Substitutions in a nanobody against bacterial D-sorbitol dehydrogenase

The target came from a bacterial membrane-bound, FAD-containing D-sorbitol dehydrogenase: MSNGAENLQDFLAFSSFVTGFPLFRLRGTGQAEPYLSTVVKVVGDGTTRELLSRFRAIQTESGDDVTAMEASLRARILSDERLGPIARNIIKLWYIGTWYQLPAAWRDAFGVLEHDSTFVVSPAAYTEGLLWPAVGANPPGAKGPGYGTWAEPPRFPDVP

The starting binder was a nanobody (VHH): QVQLQESGGGLVQAGGSLRLSCTTSGRTLVLYVLSWFRQAPGEEREFVGAINVLLDSTDYADSVKGRFTISRDNAKNTFYLQMNSLKTEDTAVYYCAAGRGRGGNIRGTVDYWGQGTQVTVSS

Here is the predicted structure of the unmutated complex.
Amino acid sequence: MSNGAENLQDFLAFSSFVTGFPLFRLRGTGQAEPYLSTVVKVVGDGTTRELLSRFRAIQTESGDDVTAMEASLRARILSDERLGPIARNIIKLWYIGTWYQLPAAWRDAFGVLEHDSTFVVSPAAYTEGLLWPAVGANPPGAKGPGYGTWAEPPRFPDVP
Amino acid sequence: QVQLQESGGGLVQAGGSLRLSCTTSGRTLVLYVLSWFRQAPGEEREFVGAINVLLDSTDYADSVKGRFTISRDNAKNTFYLQMNSLKTEDTAVYYCAAGRGRGGNIRGTVDYWGQGTQVTVSS
Repeated sequence: MSNGAENLQDFLAFSSFVTGFPLFRLRGTGQAEPYLSTVVKVVGDGTTRELLSRFRAIQTESGDDVTAMEASLRARILSDERLGPIARNIIKLWYIGTWYQLPAAWRDAFGVLEHDSTFVVSPAAYTEGLLWPAVGANPPGAKGPGYGTWAEPPRFPDVP
Repeated sequence: QVQLQESGGGLVQAGGSLRLSCTTSGRTLVLYVLSWFRQAPGEEREFVGAINVLLDSTDYADSVKGRFTISRDNAKNTFYLQMNSLKTEDTAVYYCAAGRGRGGNIRGTVDYWGQGTQVTVSS
């Protein structure tokens, strides 16, 4: 049975790989523990450990071969009907600070979970979202009332 | 190193259909905006459509809306452009593209380009 520090280390390793941001950037957001706690609260400790354990096995089997690691992650986690939507939600937590309710097809197949609704984890989570550094913009509504209030998403500039 | 390669181009009669494939290699998991562009002879490269796989959103140029569909296969490093009800004005070199979503306008985010595949629609 993993302890809390080991789960956090595994969560950060997974998060770094799937978001493409280095560990120091993820740690710098202050959101690692809130996001891990959110995943555990919504999908349970057992499911969370299963996802992280599968990633650890992929790391061990792939070694330094990033291409093999990505292919294995796609085949064994992202394409998995149960774990895939959860892994994508973890990416959305980091980029947007928001847990999105799992898809209707997921709920039909695996059940409706008590805490599985769409919510912004906290005002800090939203403002620390990786989407804003990636696009060079501040979150919409960062200076307004309440977190999670968006009038309109930012636009990408056109390219030639 | 990220590389993109199109396939599935060719000659098709007006009213027909084609499916283009874009196979990606390298560190591509973090490229959340997958898009298609095209360039007809003597014209500038134009946006065809894009999918943001993180936000589950799509955008299409007005000229192809309702006829073209972008999809992906998460188990393979491949995404597609399904082209239906083709018209002679769809004749062009088609390019796939990928990028890390930047802001709300996904049309303008391209970090990597494919090499292009010819689509020719005859009457």

All structures were computer models, and every effect on binding was predicted from them rather than measured. Residues are numbered sequentially along each chain, not by an antibody scheme.

The site was largely helical, with the target's hydrophobic Phe17, Val18, Leu78, Ile91 and Tyr95 alongside its charged Glu70, Arg74, Arg88 and Lys92. The nanobody met it through Arg27, Thr28, Leu29 and Tyr32 of its first binding loop, CDR1, and Leu54 of CDR2. Its CDR3 reached target Arg155 and Phe156, while its framework Asn77 hydrogen-bonded to target Arg74.

The first variant had isoleucine in place of the binder's Val30, arginine in place of Asn105 and serine in place of Thr109. Val30 had grazed target residues Phe17 to Gly20, Asn105 had rested against target Arg155 and Phe156, and Thr109 had made no lasting contact. The calculation strongly disfavored the combination. No reliable binding pose emerged, and the loss could not be assigned to any one substitution.

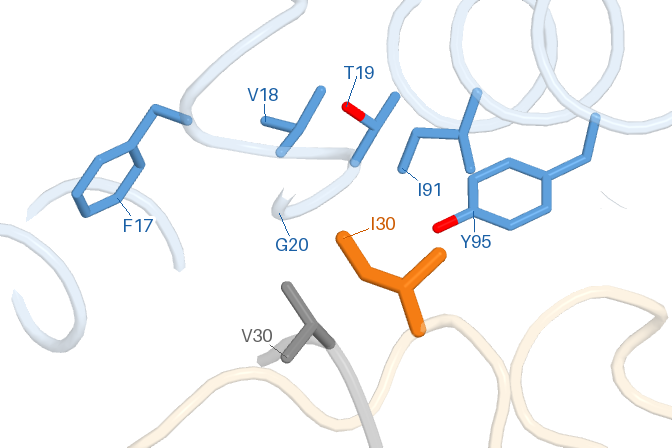
Isoleucine in place of Val30 near target Phe17 to Gly20, with the old side chain gray, the new one orange and the target's residues blue. Only one of the repeated predictions is pictured each time, with dashes for its possible hydrogen bonds; a bond that most other predictions lack is treated as absent in the text.

Alanine in place of Asn105 removed the CDR3 amide that lay against target Arg155 and Phe156. Predicted binding was essentially unchanged, and the starting design was retained. The pose shifted and alanine found no steady partner, suggesting that the asparagine's packing contributed little.

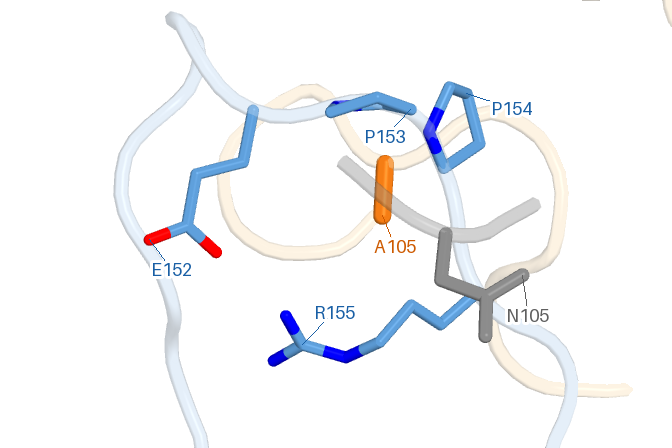
Alanine in place of Asn105, with target Glu152 to Arg155.

Leucine in place of Gly101, isoleucine in place of Arg102 and arginine in place of Asn105 came together in CDR3. On the target, the glycine had brushed Leu131, the arginine had skimmed Ala134, Phe156 and Pro157, and the asparagine had met Arg155 and Phe156. Predicted binding was greatly reduced, and the nanobody could not be placed with confidence. Added bulk may have disturbed the loop, though no single cause was isolated.

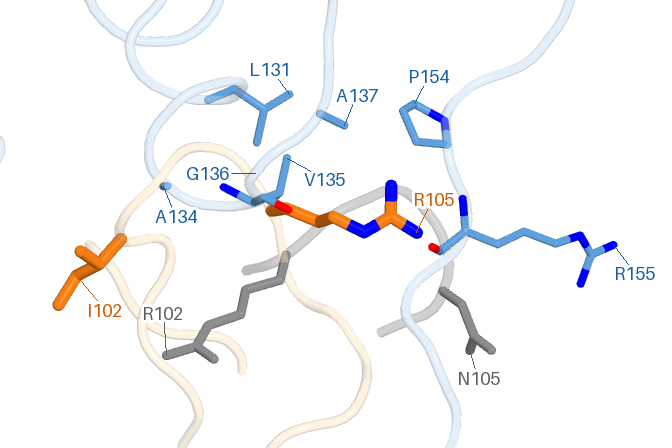
Isoleucine in place of Arg102 and arginine in place of Asn105, with target Leu131, Ala134 to Ala137, Pro154 and Arg155.

Another variant carried serine in place of Thr28, tryptophan in place of Gly101 and tyrosine in place of Arg102. Thr28 had hydrogen-bonded to target Arg74 and, through its backbone, to Glu70, while the CDR3 pair had made the light contacts just described. The modelled interaction became much weaker, with no dependable pose. Either the altered CDR1 or the fit of two aromatic rings into CDR3 could have been responsible.

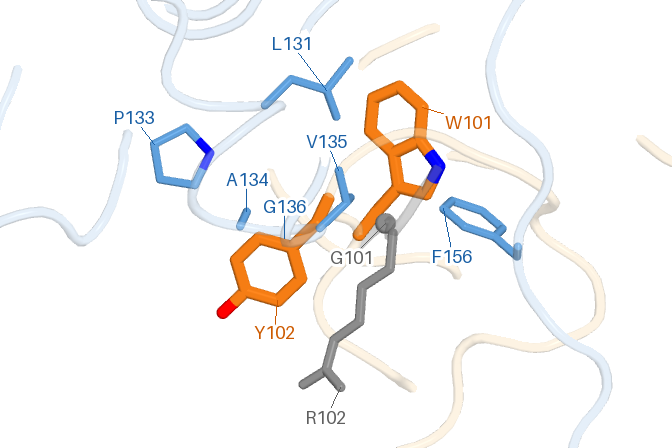
Tyrosine in place of Arg102 and tryptophan in place of Gly101, with target Leu131, Pro133 to Gly136 and Phe156.

Valine in place of Thr109 exchanged a hydroxyl for a methyl group at a CDR3 position with no steady target contact. Predicted binding improved, and this became the best design so far. The pose shifted, but valine did not engage the target either. An effect on loop shape was possible, although the contacts did not explain the gain.

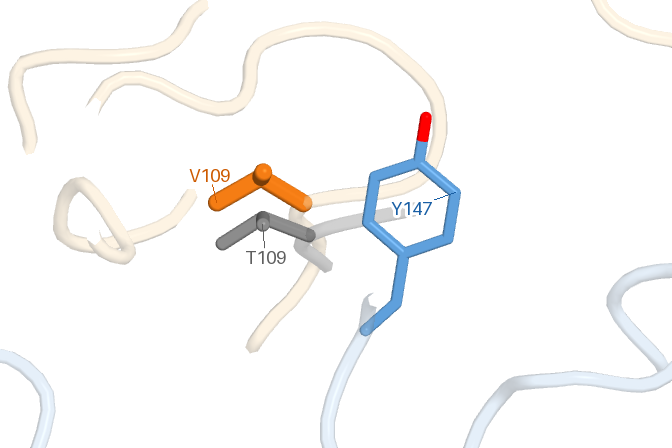
Valine in place of Thr109, with target Tyr147.

On the Val109 design, alanine in place of Leu29 shortened a CDR1 residue that nestled against target Phe17, Val18 and Glu70 and made a backbone hydrogen bond to Glu70. This was predicted to be very harmful. No trustworthy pose remained, probably because a methyl group could not fill the space that leucine had occupied as a hydrophobic anchor.

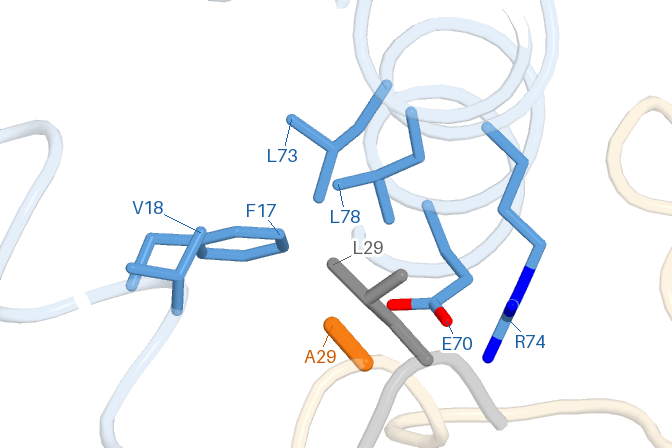
Alanine in place of Leu29, among target Phe17, Val18, Glu70, Leu73, Arg74 and Leu78.

Aspartate in place of Arg102 reversed the charge of a CDR3 residue that now lightly touched target Val135. The calculation disfavored it. In a shifted pose, the aspartate lay against target Pro133, where a nonpolar surface probably offered little to compensate a carboxylate for losing water.

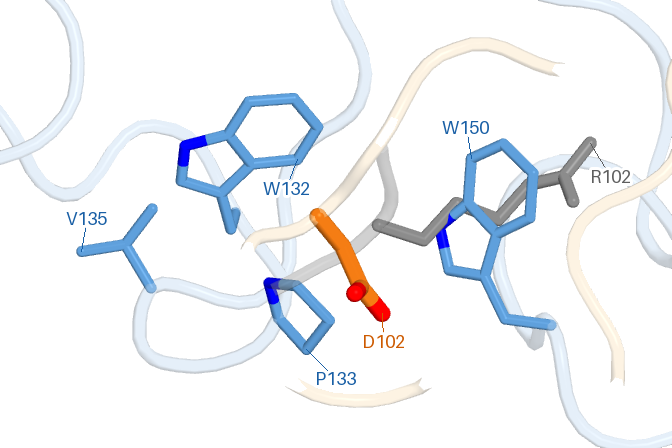
Aspartate in place of Arg102, with target Trp132, Pro133, Val135 and Trp150.

Methionine in place of Arg107 removed a positive charge from a CDR3 position that had no regular partner on the target. The modelled interaction got weaker. The pose moved and methionine also lacked a partner, leaving no direct explanation at the interface.

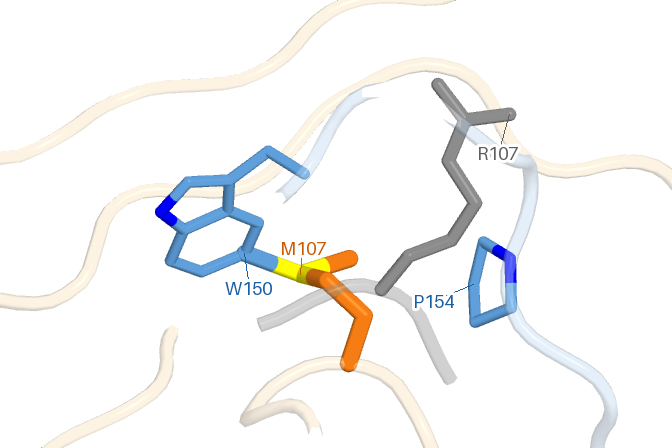
Methionine in place of Arg107, with target Trp150 and Pro154.

Next came glutamine in place of Arg27 in CDR1. The arginine had formed a salt bridge with target Glu70, hydrogen-bonded to the backbone of target Phe17 and leaned on Phe17 and Val66. Predicted binding was reduced. In a shifted pose, glutamine kept only the Val66 contact. Being neutral, it could not form the salt bridge, and it was probably too short to span the same partners.

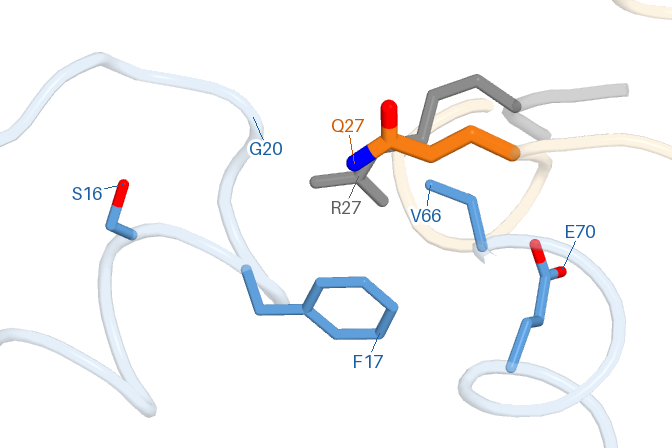
Glutamine in place of Arg27, with target Phe17, Val66 and Glu70.

Serine in place of Asn105 changed a residue that, in the Val109 design, no longer touched the target consistently. The substitution was predicted to be harmless but offered no gain and was not kept. Serine made no steady contact either, and the pose shifted. Binder Asn77 lost its hydrogen bond to target Arg74, which suggested that this bond was dispensable.

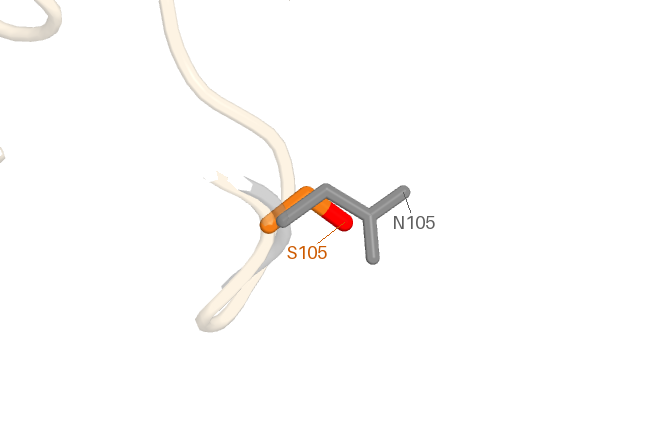
Serine in place of Asn105, with no target residue near enough to draw.

Glycine in place of Val30 was combined with leucine in place of Gly101 and arginine in place of Asn105. Val30 had sat against target Thr19 and Gly20, Gly101 had grazed target Leu131, and Asn105 had lacked a stable contact. Predicted binding fell sharply, and no convincing pose was found. Lost packing and greater flexibility in CDR1 were plausible causes, but so were the CDR3 changes.

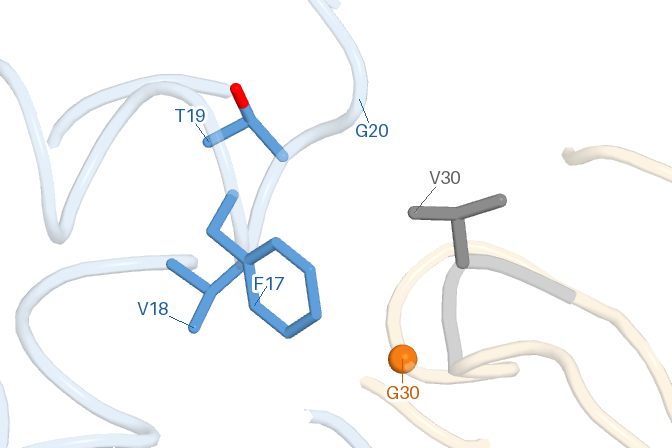
Glycine in place of Val30, beside target Phe17 to Gly20.

Tyrosine in place of Gly101, on its own, put a large ring where the binder had only brushed target Leu131. This was predicted to be harmful. The tyrosine did pack against Leu131, but the nanobody adopted a different pose. Glycine's small size or backbone freedom may have been worth more than the added contact.

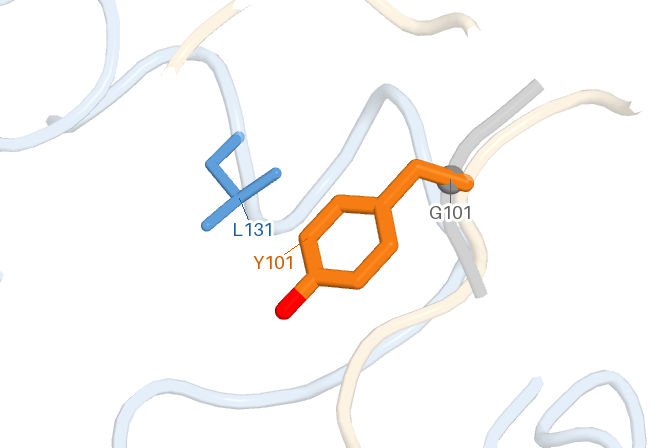
Tyrosine in place of Gly101, with target Leu131.

Glutamate in place of Gly108 added a negative charge at a CDR3 position without a persistent target contact. The calculation favored it, and Glu108 joined Val109 in the best design so far. Glutamate made no steady contact, and as the pose shifted, binder Leu29 lost its packing with target Phe17 and binder Asn77 its bond to target Arg74. The gain was therefore presumably indirect, perhaps through the conformation of CDR3.

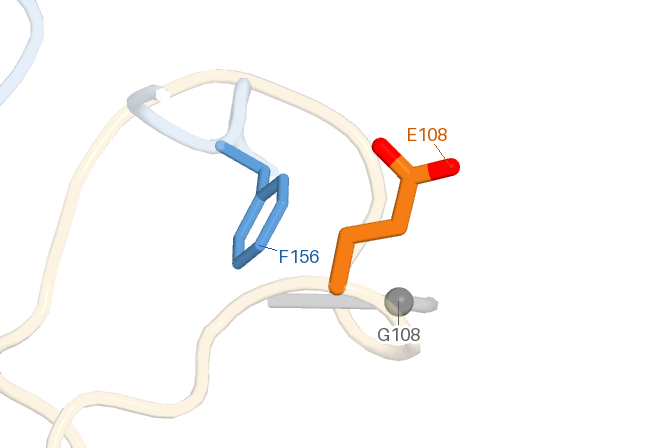
Glutamate in place of Gly108, with target Phe156.

Serine in place of Asp111 removed a negative charge further along CDR3, again at a position with no lasting target contact. The modelled interaction became far weaker. Serine remained unengaged, and binder Asn77 regained its hydrogen bond to target Arg74, so the contacts did not account for the loss.

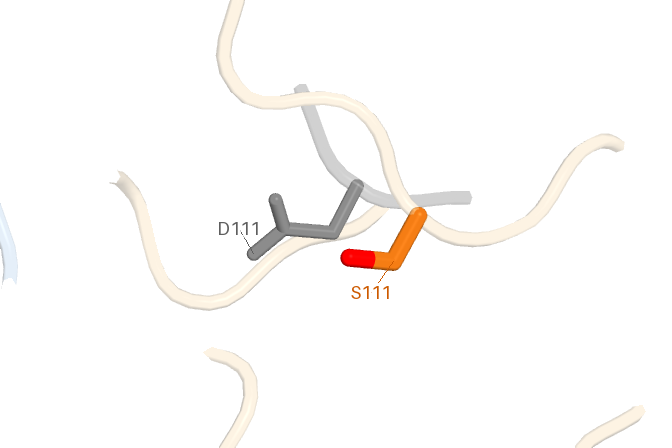
Serine in place of Asp111, with no target residue within drawing range.

A further variant had asparagine in place of Thr28, leucine in place of Arg100 and isoleucine in place of Gly101. The backbone of Thr28 had hydrogen-bonded to target Glu70, Arg100 had bonded to the backbone of target Thr19, and Gly101 had skimmed target Tyr95 and Ala134. The set was heavily disfavored by the calculation and gave no reliable pose. Leucine's side chain cannot donate a hydrogen bond, which may have contributed, but its effect was not separated from the others.

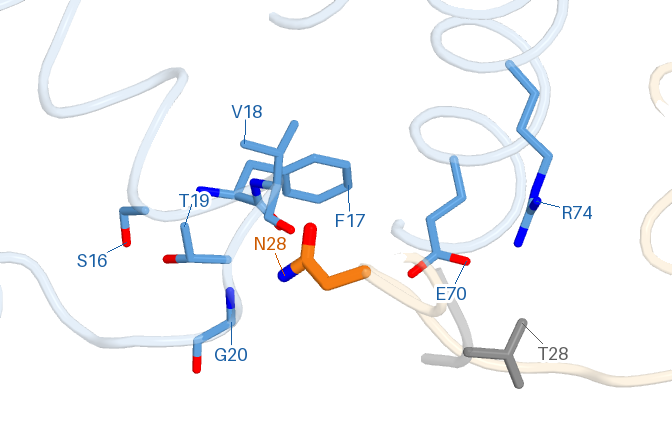
Asparagine in place of Thr28, with target Ser16 to Gly20, Glu70 and Arg74.

Aspartate in place of Asn52 in CDR2 came with leucine in place of Arg102 and serine in place of Asp111. Of the old residues, only Arg102 had engaged the target steadily, at Ala134 and Pro157. Predicted binding improved, and all three substitutions were carried forward. In the shifted pose, Leu102 lay against target Tyr95 and binder Arg100 gained a hydrogen bond to the same tyrosine, while Asp52 and Ser111 made no stable contact. Nonpolar packing against the ring was a plausible reason, although no variant isolated it. Ser111 alone had been strongly disfavored, so its companions apparently offset or changed its effect.

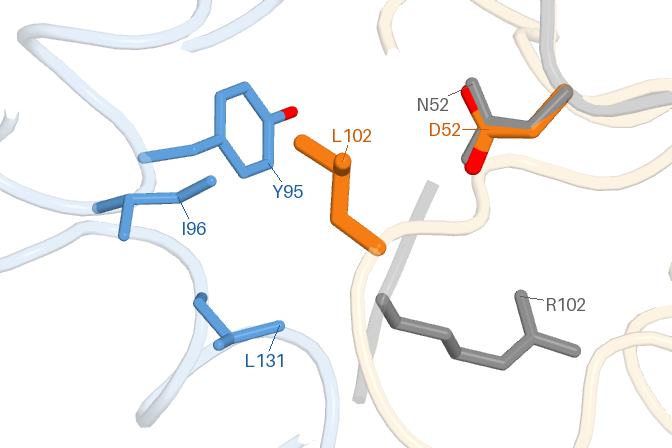
Leucine in place of Arg102 and aspartate in place of Asn52, with target Tyr95, Ile96 and Leu131.

That design then received isoleucine in place of Val30, phenylalanine in place of Leu54 and glutamine in place of Arg100. Val30 had grazed target Phe17 to Gly20, and Leu54 had packed against target Arg88 and Ile91, with its backbone hydrogen-bonded to Lys92. Arg100 had bonded to target Tyr95 and the Thr19 backbone. Predicted binding was greatly reduced. Yet Ile30 and Gln100 kept their predecessors' contacts, and Phe54 lay against target Arg88, Ile91 and Lys92, though without the backbone bond.

As the pose shifted, binder Asn74 left target Ser79, binder Thr28 gained a backbone bond to target Arg74, and binder Leu102 reached target Lys92 and Ile96. These exchanges did not clearly explain so large a loss. Extra bulk at binder position 30 or 54, or the missing charge at 100, may have mattered.

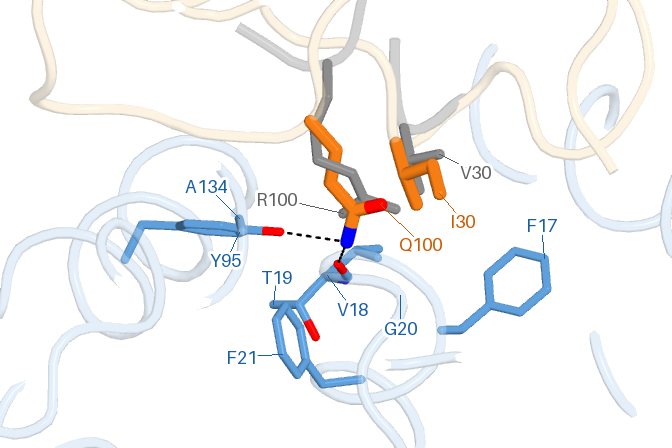
Glutamine in place of Arg100 and isoleucine in place of Val30, with target Phe17 to Phe21, Tyr95 and Ala134.

Tyrosine in place of Leu29 enlarged the CDR1 residue that now sat among target Val18, Glu70, Leu73, Arg74 and Leu78, with its backbone bonded to Glu70. The calculation strongly disfavored the change, and no credible pose resulted. Together with the alanine variant, this suggested a pocket matched to leucine, which alanine underfilled and a rigid, hydroxyl-bearing ring fitted poorly.

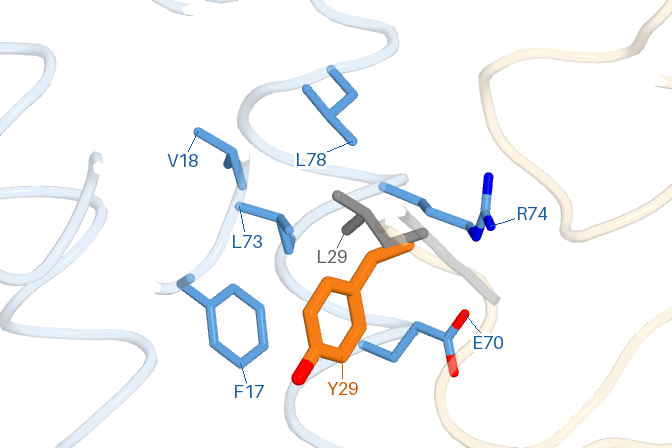
Tyrosine in place of Leu29, among target Phe17, Val18, Glu70, Leu73, Arg74 and Leu78.

The best design overall carried Asp52, Leu102, Glu108, Val109 and Ser111. Its predicted binding was far better than that of the start, and its interface was modelled with confidence.

Its sequence was: QVQLQESGGGLVQAGGSLRLSCTTSGRTLVLYVLSWFRQAPGEEREFVGAIDVLLDSTDYADSVKGRFTISRDNAKNTFYLQMNSLKTEDTAVYYCAAGRGLGGNIREVVSYWGQGTQVTVSS

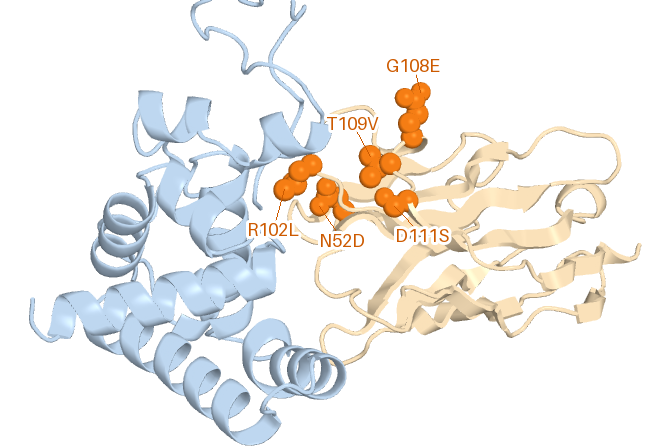
The whole final complex, with the target pale blue, the binder pale orange and the side chains that differ from the start as orange spheres.

Against this target, the predictions favored a binder anchored through CDR1. The clearest preferences were for leucine at 29, in the pocket around target Val18, Leu73 and Leu78, and arginine at 27, linking target Glu70 to the Phe17 backbone. Binder Thr28 added hydrogen bonds to target Glu70 and Arg74. Binder Tyr32, which was never varied, bonded to the target's Val18 backbone and covered Ile91 and Tyr95.

On the less direct evidence of combined substitutions, the predictions favored leucine at 54 against target Arg88 and Ile91, and a hydrogen-bonding arginine at 100 with a nonpolar leucine at 102 around target Tyr95. Binder Leu55 and Ser57 extended the final interface to target Phe156 and Pro157. Glutamate at 108 and valine at 109 were each predicted to help without steady target contact, as was keeping arginine at 107.

The calculations argued against a much smaller or larger residue at binder position 29, a neutral one at 27, bulk at 101 and an acid at 102. Position 105 tolerated alanine or serine, whereas arginine there, like the replacements tried for Thr28 and Val30, appeared only in strongly disfavored combinations.